Designing an antibody against an Aha1-like protein

The target is an Activator of Hsp90 ATPase homolog 1-like protein from Chitinophagaceae, or possibly one domain of it.

Target sequence: MMLGLLSEMEEAVIEKSIGINAGPDRVWKVLTVPALMLQWMGEPEMKLEVVTQWKVGLPLVIRGVHHLLFENRGIVLAADPGRRLQYSQLSSLSRLEEEDSNYSVFEFLLTPDGTQTRLSLTIKGFPADTIYRHLAFYWNTTVLKIKQVAESEAADALV

The binding site combines strands bearing hydrophobic side chains with an acidic loop and the helix that follows it. The binder is an antibody Fv, made of heavy-chain (HC) and light-chain (LC) variable domains.

Starting design: VH: QVQLVQSGAEVKKPGASVKVSCKASGYTLTVGQMHWVRQAPGQGLEWMGRISLSDGKTKYAPRLQDRVTMTRDTSTSTVYMELSSLRSEDTAVYYCASNLHSLAYWGQGTTVTVSS VL: DVVMTQSPLSLPVTLGQPASISCKSSQSLLYGNGNNFLNWFQQRPGQSPRRLIYQASTRQPGVPDRFSGSGSGTDFTLKISRVEAEDVGVYYCLQNLSKDWLFGQGTRLEIK

In silico complex, binder last:
């Protein structure tokens, strides 16, 4: 019993998958264009700012206000337009040092499905259970917000 | 592509200092850490320390902490490692390196020779 | 502190035969929920180190599939299924769990 339980201990992973009634190029824009990202990442009160060139090896920084100023910092690991976006992130709100072991890694895969796109999100790397629970809570609904922005013509008017 | 380009070879006398630069070619690095690793002739890899690129905080190997200083210049995407009070056993190839998940970058190495 | 121990330190191998290198850590490198912070590097004569494997078992792009990494926690293995002439060099394990990188002593692979 004990050996079987230990061998079945789960690696903590957040996995989400959602079908989006938009093409992969549209979903890509929603994931990467800052003005569109701001529509699903948080509320206007947070005054979010996205700073990145979306170039492999370069930073991705998201600044905002959530009771106090914060920065989520990471590195772009992959940026294949319309197919795959991968980056690392660590929030200053965690108070953790910027060590490799403290970063979470996000991966978005865009798979064409006729005129639609299957968006698959995987998040790995959780240095603390509180970070895992926060990300799990946040992403429970955020993929739906991405879907709504991708399917909305009104989102483009705000760009 | 990210490329780490180091300054050229140096010959120094005992007691002097050496400052090696490591430039990230083509853009600014402001996230993650830059590590310095050295390798004496015929020997293994020895970690010297690291500098956090976001805030400049450093951590040095205990054996070297009294003699090593690491700094960065974010405007030029350059990291520096300075080793003072050089001894003959400091003769080595000095590397800058980063390990960023699936990305691994190493400089070409800088040979520092300390001879009397 | 953490100690990284490689064995063997010298590994003569006949071309086409398998090779196996062990790396042991005095403390577990398994952190968070399932990541092992263990890397394998190759250093060919006269060259900078090159990473072959990260997170114990994930191969870098462009590294031949005859290289594989395995293990978890404290015990790790690098295997080369069929040694080729270009595999000559020194192999190092590295832990990057903490901000203090620690290398193993190195394993010199040579062709008999």
């Amino acid at each position: 019993m004990m050996l079987g339980l230990l061998s079945e201990m789960e690696e903590a992973v957040i996995e989400k998958s959602i079908g989006i009634n938009a093409g992969p190029d549209r979903v890509w824009k929603v994931l990467t264009v800052p003005a569109l990202m701001l529509q699903w990442m948080g509320e206007p009160e947070m005054k979010l700012e996205v700073v990145t060139q979306w170039k492999v090896g370069l930073p991705l920084v998201i600044r905002g206000v959530h009771h106090l100023l914060f920065e989520n910092r990471g590195i772009v690991l992959a940026a294949d337009p319309g197919r795959r976006l991968q980056y690392s992130q660590l929030s200053s709100l965690s108070r953790l040092e910027e060590e490799d072991s403290n970063y979470s890694v996000f991966e978005f895969l865009l798979t064409p499905d006729g005129t639609q796109t299957r968006l698959s999100l995987t998040i790995k790397g959780f240095p603390a259970d509180t970070i895992y629970r926060h990300l799990a809570f946040y992403w429970n609904t955020t993929v739906l917000k991405i879907k709504q922005v991708a399917e909305s013509e009104a989102a483009d008017a705000l760009v | 592509q990210v490329q780490l380009v180091q300054s050229g070879a140096e010959v120094k006398k005992p007691g002097a200092s050496v400052k090696v630069s490591c430039k990230a070619s083509g853009y600014t690095l402001t996230v993650g850490q830059m590590h310095w690793v050295r390798q004496a002739p015929g020997q293994g890899l020895e970690w010297m320390g690291r500098i956090s690129l976001s805030d400049g905080k450093t951590k040095y190997a205990p054996r070297l902490q009294d003699r090593v200083t690491m700094t960065r210049d974010t405007s030029t995407s350059t990291v520096y490692m300075e080793l003072s009070s050089l001894r003959s056993e400091d003769t080595a190839v000095y590397y800058c390196a980063s390990n960023l998940h699936s990305l691994a970058y190493w400089g070409q190495g800088t040979t520092v020779t300390v001879s009397s | 502190d953490v100690v990284m121990t490689q064995s063997p330190l010298s590994l003569p191998v006949t071309l086409g035969q398998p090779a196996s290198i062990s790396c042991k850590s005095s403390q577990s490198l398994l952190y968070g929920n399932g990541n092992n912070f263990l890397n394998w590097f190759q250093q060919r004569p006269g060259q900078s180190p090159r990473r072959l494997i990260y997170q114990a078992s994930t191969r870098q792009p462009g590294v031949p599939d005859r290289f594989s990494g395995s293990g978890s926690g404290t015990d790790f293995t690098l295997k080369i299924s069929r040694v080729e002439a270009e595999d000559v060099g020194v192999y190092y394990c590295l832990q990057n769990l903490s901000k203090d990188w620690l290398f193993g002593q190195g394993t010199r692979l040579e062709i008999k």

Binder residues carry HC or LC, and residues without a prefix belong to the target. Numbering runs sequentially along each chain and follows no antibody scheme. Every structure and every effect on binding here comes from computation, with nothing measured at the bench. Each step applies its swaps to the parent, the best design so far.

1. What's the verdict on HC D55S + LC G32S? The aspartate has no stable partner on the target, and the glycine only grazes F126 and P127. The prediction is very unfavourable: the variant cannot be placed reliably on the target. Such faint contacts do not explain so large a loss.

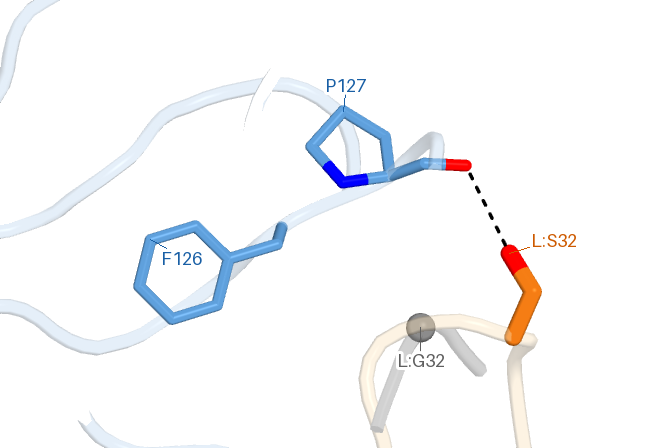
LC G32S near target F126 and P127, with the old side chain gray, the new one orange and target residues blue. Each close-up shows one of several predicted models, with close polar atoms joined by dashes; a bond that most other predictions lack is treated as absent in the text.

2. How would binding shift with HC V31F + HC R50K? The valine rests against P59, R73, G74 and I75, while the arginine forms a salt bridge with E97. Predicted binding hardly shifts, so the parent stays. Phenylalanine keeps the valine's partners and reaches E98, and lysine pairs with both E97 and E99. Losses elsewhere, including the hydrogen bond from HC Q33 to the E98 backbone, may cancel these additions.

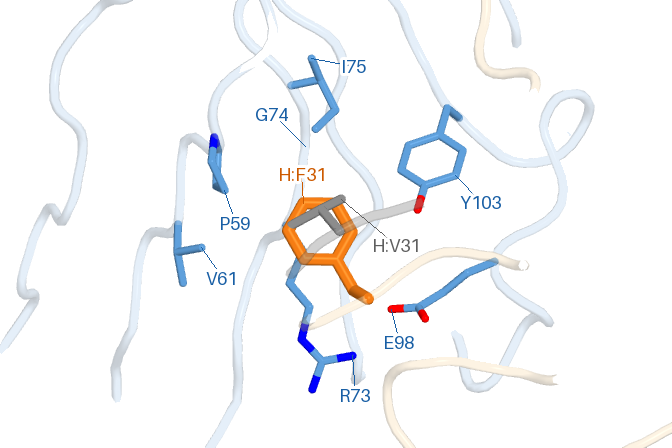
HC V31F among target P59, R73, G74, I75 and E98.

3. Say we engineer in LC N33K + LC G34H. The asparagine lies against A12, with a hydrogen bond between their backbones, and the glycine brushes E11. Gain, loss, or no real change? A large predicted loss, with no dependable binding arrangement. The larger side chains may disturb the shape of this first light-chain loop.

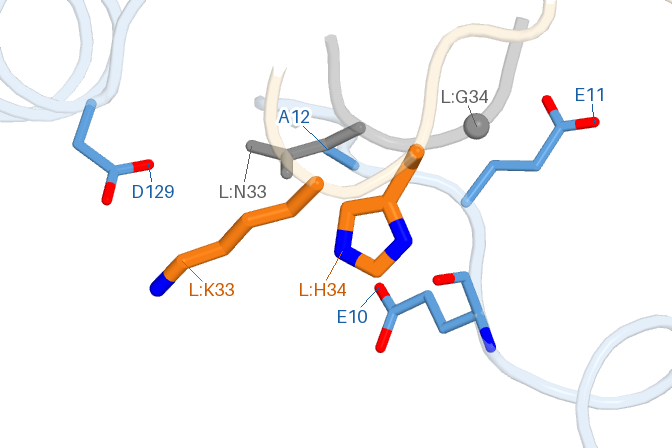
LC N33K + LC G34H beside target E10, E11, A12 and D129.

4. Where does HC L100I + HC S102H land relative to the parent? In the third heavy-chain loop, the leucine contacts I75 and the serine skims L77 and Q86. It lands far below in the prediction, and its position on the target is uncertain. Isoleucine's branch near the backbone or histidine's bulk could be a poor fit.

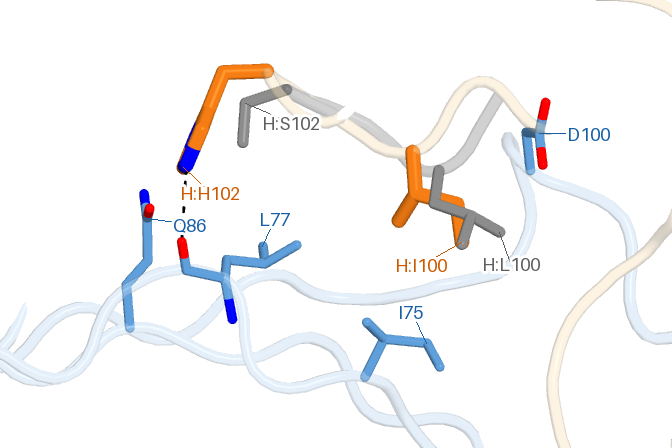
HC L100I + HC S102H with target I75, L77, Q86 and D100.

5. Is LC G32K + LC N96R predicted to bind more strongly? The glycine sits at the edge of F126 and P127, and the asparagine hydrogen-bonds to D100. No, it appears to bind more weakly. Lysine bonds to the P127 backbone and arginine forms a salt bridge with D100, but LC L97 loses its backbone bond to S101 and LC N33 stops packing against A12. Accommodating the long side chains may displace their neighbours.

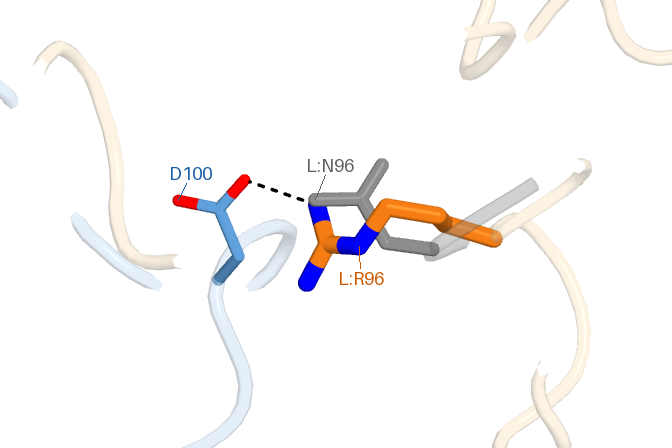
LC N96R next to target D100.

6. What's the verdict on HC S102G + LC K99Y? The serine has little contact with L77 and Q86, whereas the lysine pairs with E97, lies along E99 and bonds to it through its own backbone. Strongly unfavourable, by prediction, and no convincing complex emerges. Removing a positive charge beside the acidic loop is a plausible cause, though glycine could also loosen the heavy-chain loop.

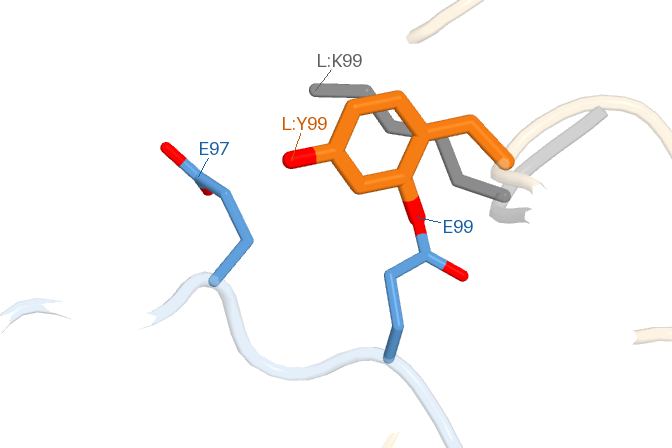
LC K99Y beside target E97 and E99.

7. How would binding shift if the binder took on HC Y27L + LC G34E? The tyrosine leans on L58, and the glycine just reaches E11. Binding is expected to weaken sharply. With no reliable model of the complex, the reason is a guess: leucine may not replace the ring's packing, or glutamate may repel E11.

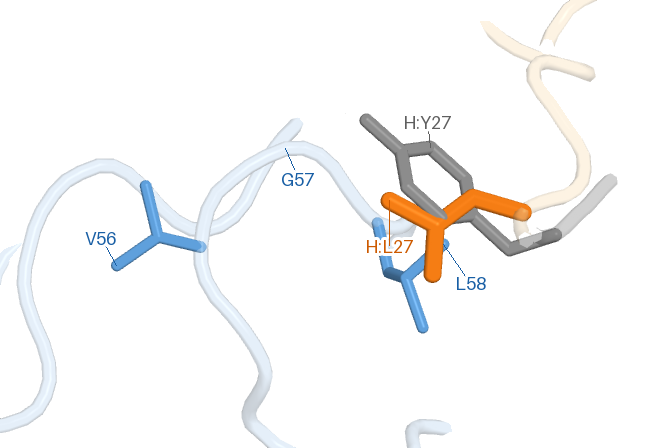
HC Y27L near target V56, G57 and L58.

8. Say we introduce HC R50N + HC L100W + HC L103W + LC K99R. The arginine and lysine both pair with E97, and the leucines cover I75, V56 and L77 between them. Gain, loss, or no real change? A heavy computed loss, leaving the binding mode unresolved. Two tryptophans may overcrowd the strands, and asparagine cannot preserve a salt bridge.

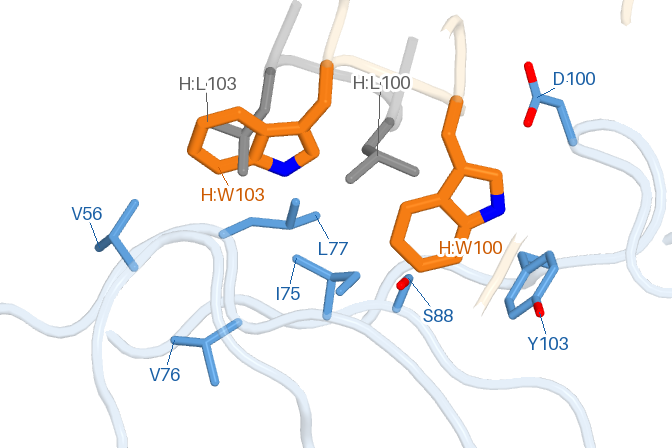
HC L100W + HC L103W with target residues including V56, I75 and L77.

9. Where does HC N99K + LC F37H land? The asparagine lightly touches D100, and the phenylalanine sits against S101. It is predicted to fall below the parent. Lysine gains a salt bridge with D100 and histidine stays on S101, but HC Q33 loses its bond to E98, and the light chain loses packing on P127 and A12. The new charge pair apparently fails to repay those costs.

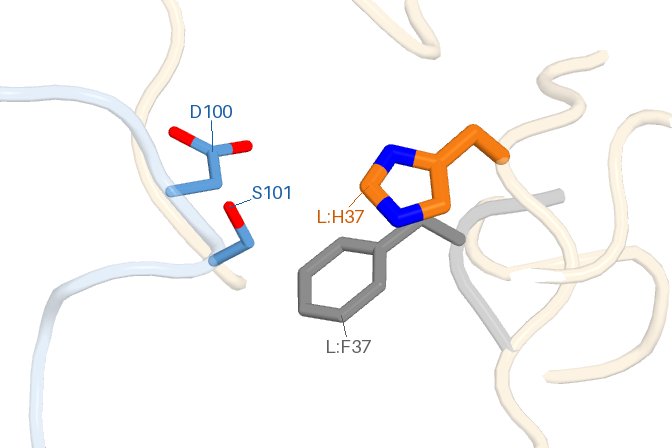
LC F37H beside target D100 and S101.

10. Is HC V31I + HC S54M + LC N96K + LC K99R predicted to bind more strongly? The valine covers the patch around I75, and the serine touches R73 and bonds to E98. The asparagine bonds to D100, while the lysine engages E97 and E99. No, it appears far weaker, with no trustworthy placement. Altering three polar contacts with the acidic stretch may be too disruptive, but no single swap can be blamed.

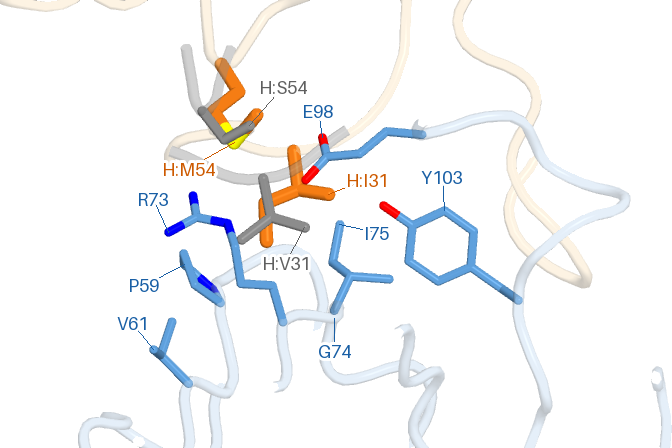
HC V31I + HC S54M among target P59, R73, I75 and E98.

11. What's the verdict on HC V31Y + LC K99R? Again the valine contacts P59 and R73 through I75, and the lysine holds E97 and E99. Very unfavourable, with much weaker predicted binding. Tyrosine adds hydrogen bonds to E98 and Y103, and arginine pairs with both glutamates. However, the backbone bond to E99 disappears, as do the contacts of HC V2 with G57 and LC N96 with D100. The new polar contacts may come at the expense of overall fit.

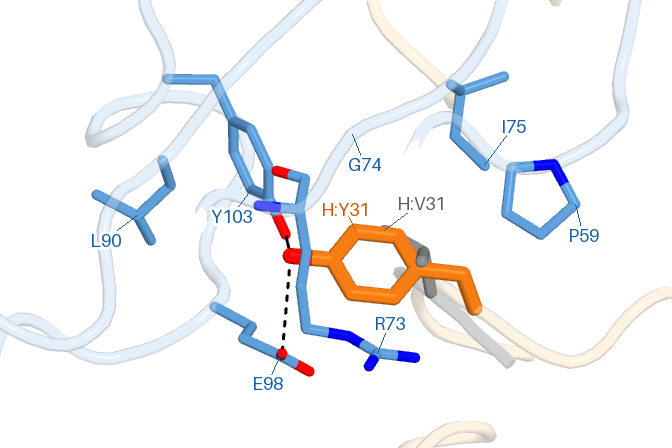
HC V31Y with target P59, R73, I75, E98 and Y103.

12. How would binding shift with HC N99H + HC L100S? The asparagine grazes D100, and the leucine rests on I75. It is predicted to strengthen, and this variant becomes the parent. Both new residues keep those modest contacts, while HC H101 now meets D100 and bonds to its backbone, and HC Y105 reaches G57. LC N96 and LC K99 lose polar contacts with the acidic stretch, so the benefit may lie in how the heavy-chain loop settles.

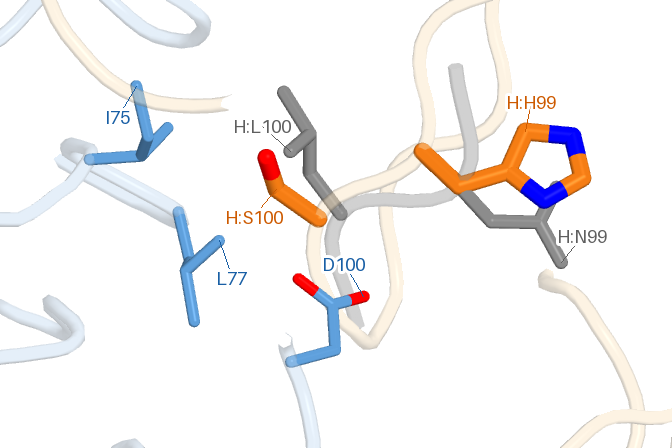
HC N99H + HC L100S near target I75, L77 and D100.

13. Say we make HC H99N + HC S100V + LC G32K + LC F37Y. The histidine brushes D100, the serine contacts I75, the glycine skims F126 and P127, and the phenylalanine meets S101. Gain, loss, or no real change? A predicted loss. Lysine bonds to the P127 backbone and the other three keep their partners, but HC H101 loses its hydrogen bonds with D100. That may undo the previous step's benefit.

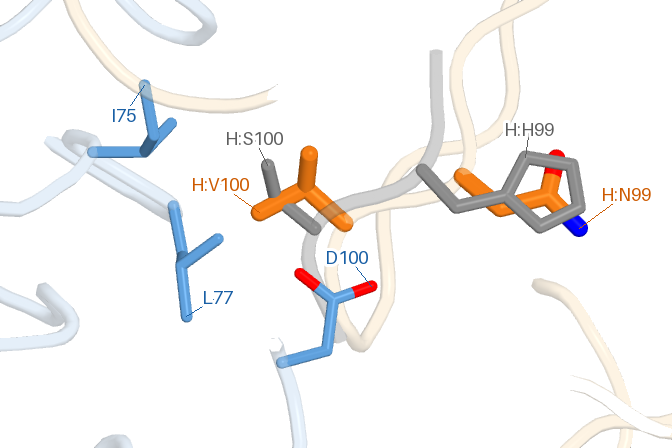
HC H99N + HC S100V near target I75, L77 and D100.

14. Where does HC V31A + HC Y105I + LC G34L + LC L97E land? The valine covers P59 and R73 through I75, and the tyrosine touches G57. The glycine and leucine make only glancing contact, with M9 through E11 and with S101 respectively. It lands far below the parent in the calculation, without a well-defined complex. Alanine may leave the patch underfilled, and glutamate brings negative charge toward an acidic surface.

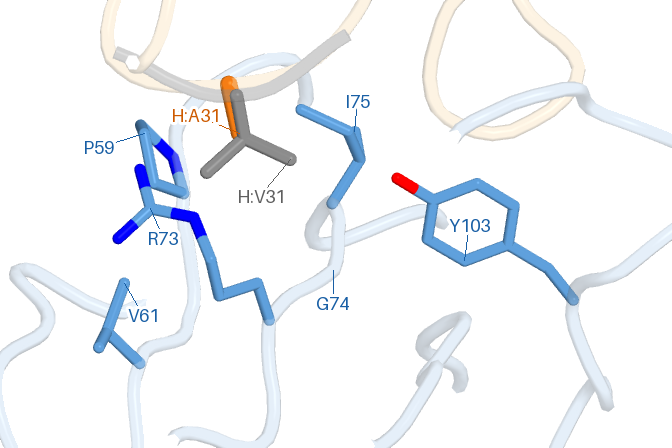
HC V31A, overlaid on the parent's pose, with target P59, R73, G74 and I75.

15. Is HC T30N + HC Q33L + HC H101I + LC Y31H predicted to bind more strongly? The threonine's backbone bonds to R73, and the glutamine bonds to the E98 backbone. The histidine contacts L77, Y103 and V105 and bonds with D100, while the tyrosine touches S101 and P127 and bonds to N102. Yes, it appears stronger, and all four swaps carry forward. Leucine lies against E98, and isoleucine keeps L77, V105 and a backbone bond to D100. The new asparagine only grazes P59 and R73, and LC H31 retains just S101, but LC N33 gains a bond to the S101 backbone. Hydrophobic packing may outweigh the lost hydrogen bonds and the approach of HC D55 to like-charged E98, though no swap is tested alone.

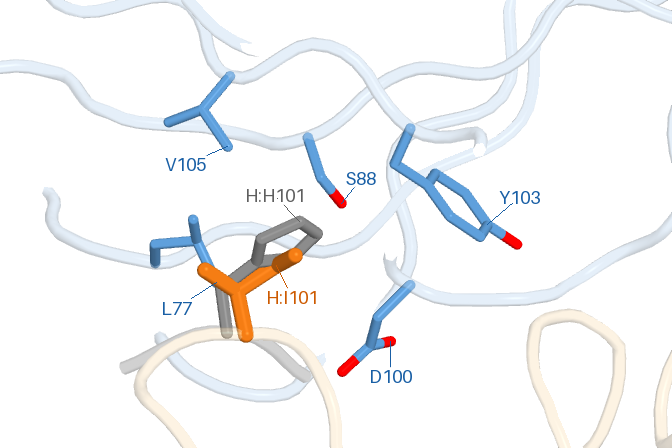
HC H101I among target L77, S88, D100, Y103 and V105.

16. What's the verdict on HC S52G + HC S54H? Both serines, in the second heavy-chain loop, hydrogen-bond to E98. Favourable: modelled binding improves, making this the new parent. Glycine has no lasting contact, while histidine lies against R73 and hydrogen-bonds to it. A neutral histidine can both accept a bond from arginine and offer it a flat surface, which may help, although the glycine's share is unknown.

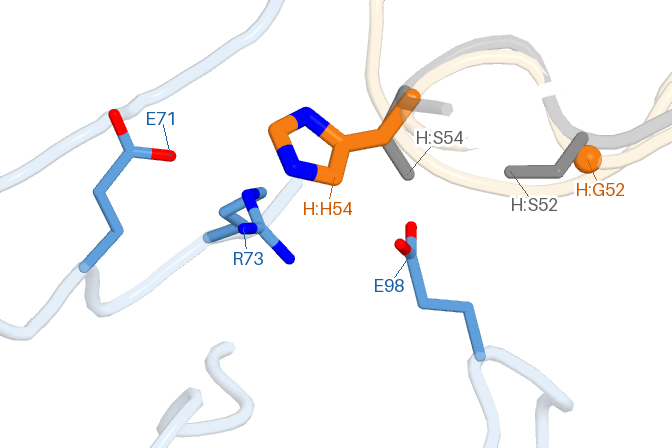
HC S52G + HC S54H with target E71, R73 and E98.

17. How would binding shift with HC L103V + LC G32S? The leucine spans V56 and L77, and the glycine now has no consistent partner. It is predicted to weaken greatly, so the parent stays. Valine keeps L77 but trades V56 for G57, and serine just brushes P127. The shorter valine may cover the hydrophobic patch less well, or the light-chain loop may need its glycine.

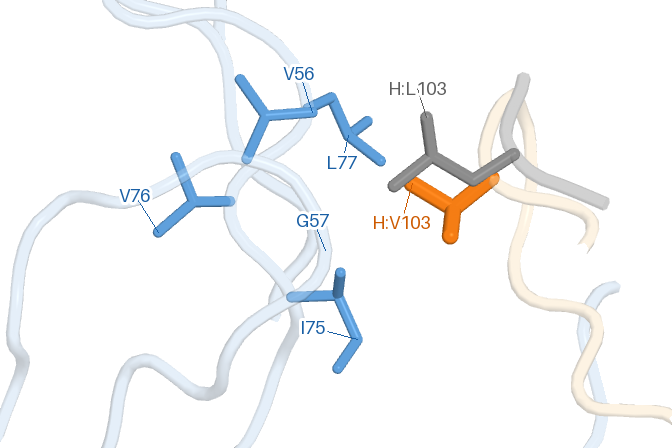
HC L103V beside target V56, G57 and L77.

The best design is the one from step 16, with a confidently modelled interface and far better predicted binding than the start. It carries HC T30N + HC Q33L + HC S52G + HC S54H + HC N99H + HC L100S + HC H101I + LC Y31H.

Final design: VH: QVQLVQSGAEVKKPGASVKVSCKASGYTLNVGLMHWVRQAPGQGLEWMGRIGLHDGKTKYAPRLQDRVTMTRDTSTSTVYMELSSLRSEDTAVYYCASHSISLAYWGQGTTVTVSS VL: DVVMTQSPLSLPVTLGQPASISCKSSQSLLHGNGNNFLNWFQQRPGQSPRRLIYQASTRQPGVPDRFSGSGSGTDFTLKISRVEAEDVGVYYCLQNLSKDWLFGQGTRLEIK

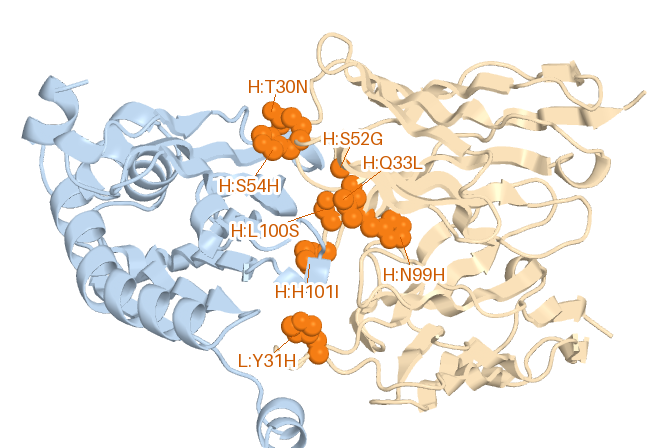
The final complex, with the target pale blue, the binder pale orange and side chains that differ from the start as orange spheres.

On and around the strands, the predictions favour medium-sized aliphatic side chains: HC V31 over P59 and I75, HC I101 on L77 and V105, and HC L103 across V56 and L77. The small HC S100 suffices beside I75. Rings line the edges, with HC Y27 on L58, HC Y105 on G57 and HC H54 on R73.

Along the acidic stretch, they favour positive HC R50 and LC K99 at E97, HC L33 against E98, and the rings of LC H31 and LC F37 at S101. Hydrogen bonds from the binder's backbone to E98 through S101 suggest that loop shape matters too.

The predictions discourage tryptophans in the third heavy-chain loop, extra positive charge aimed at D100, and replacing LC G32, LC G34 or LC K99. Each warning rests on combined swaps, but together they suggest avoiding new bulk or charge that unsettles the contacts around it.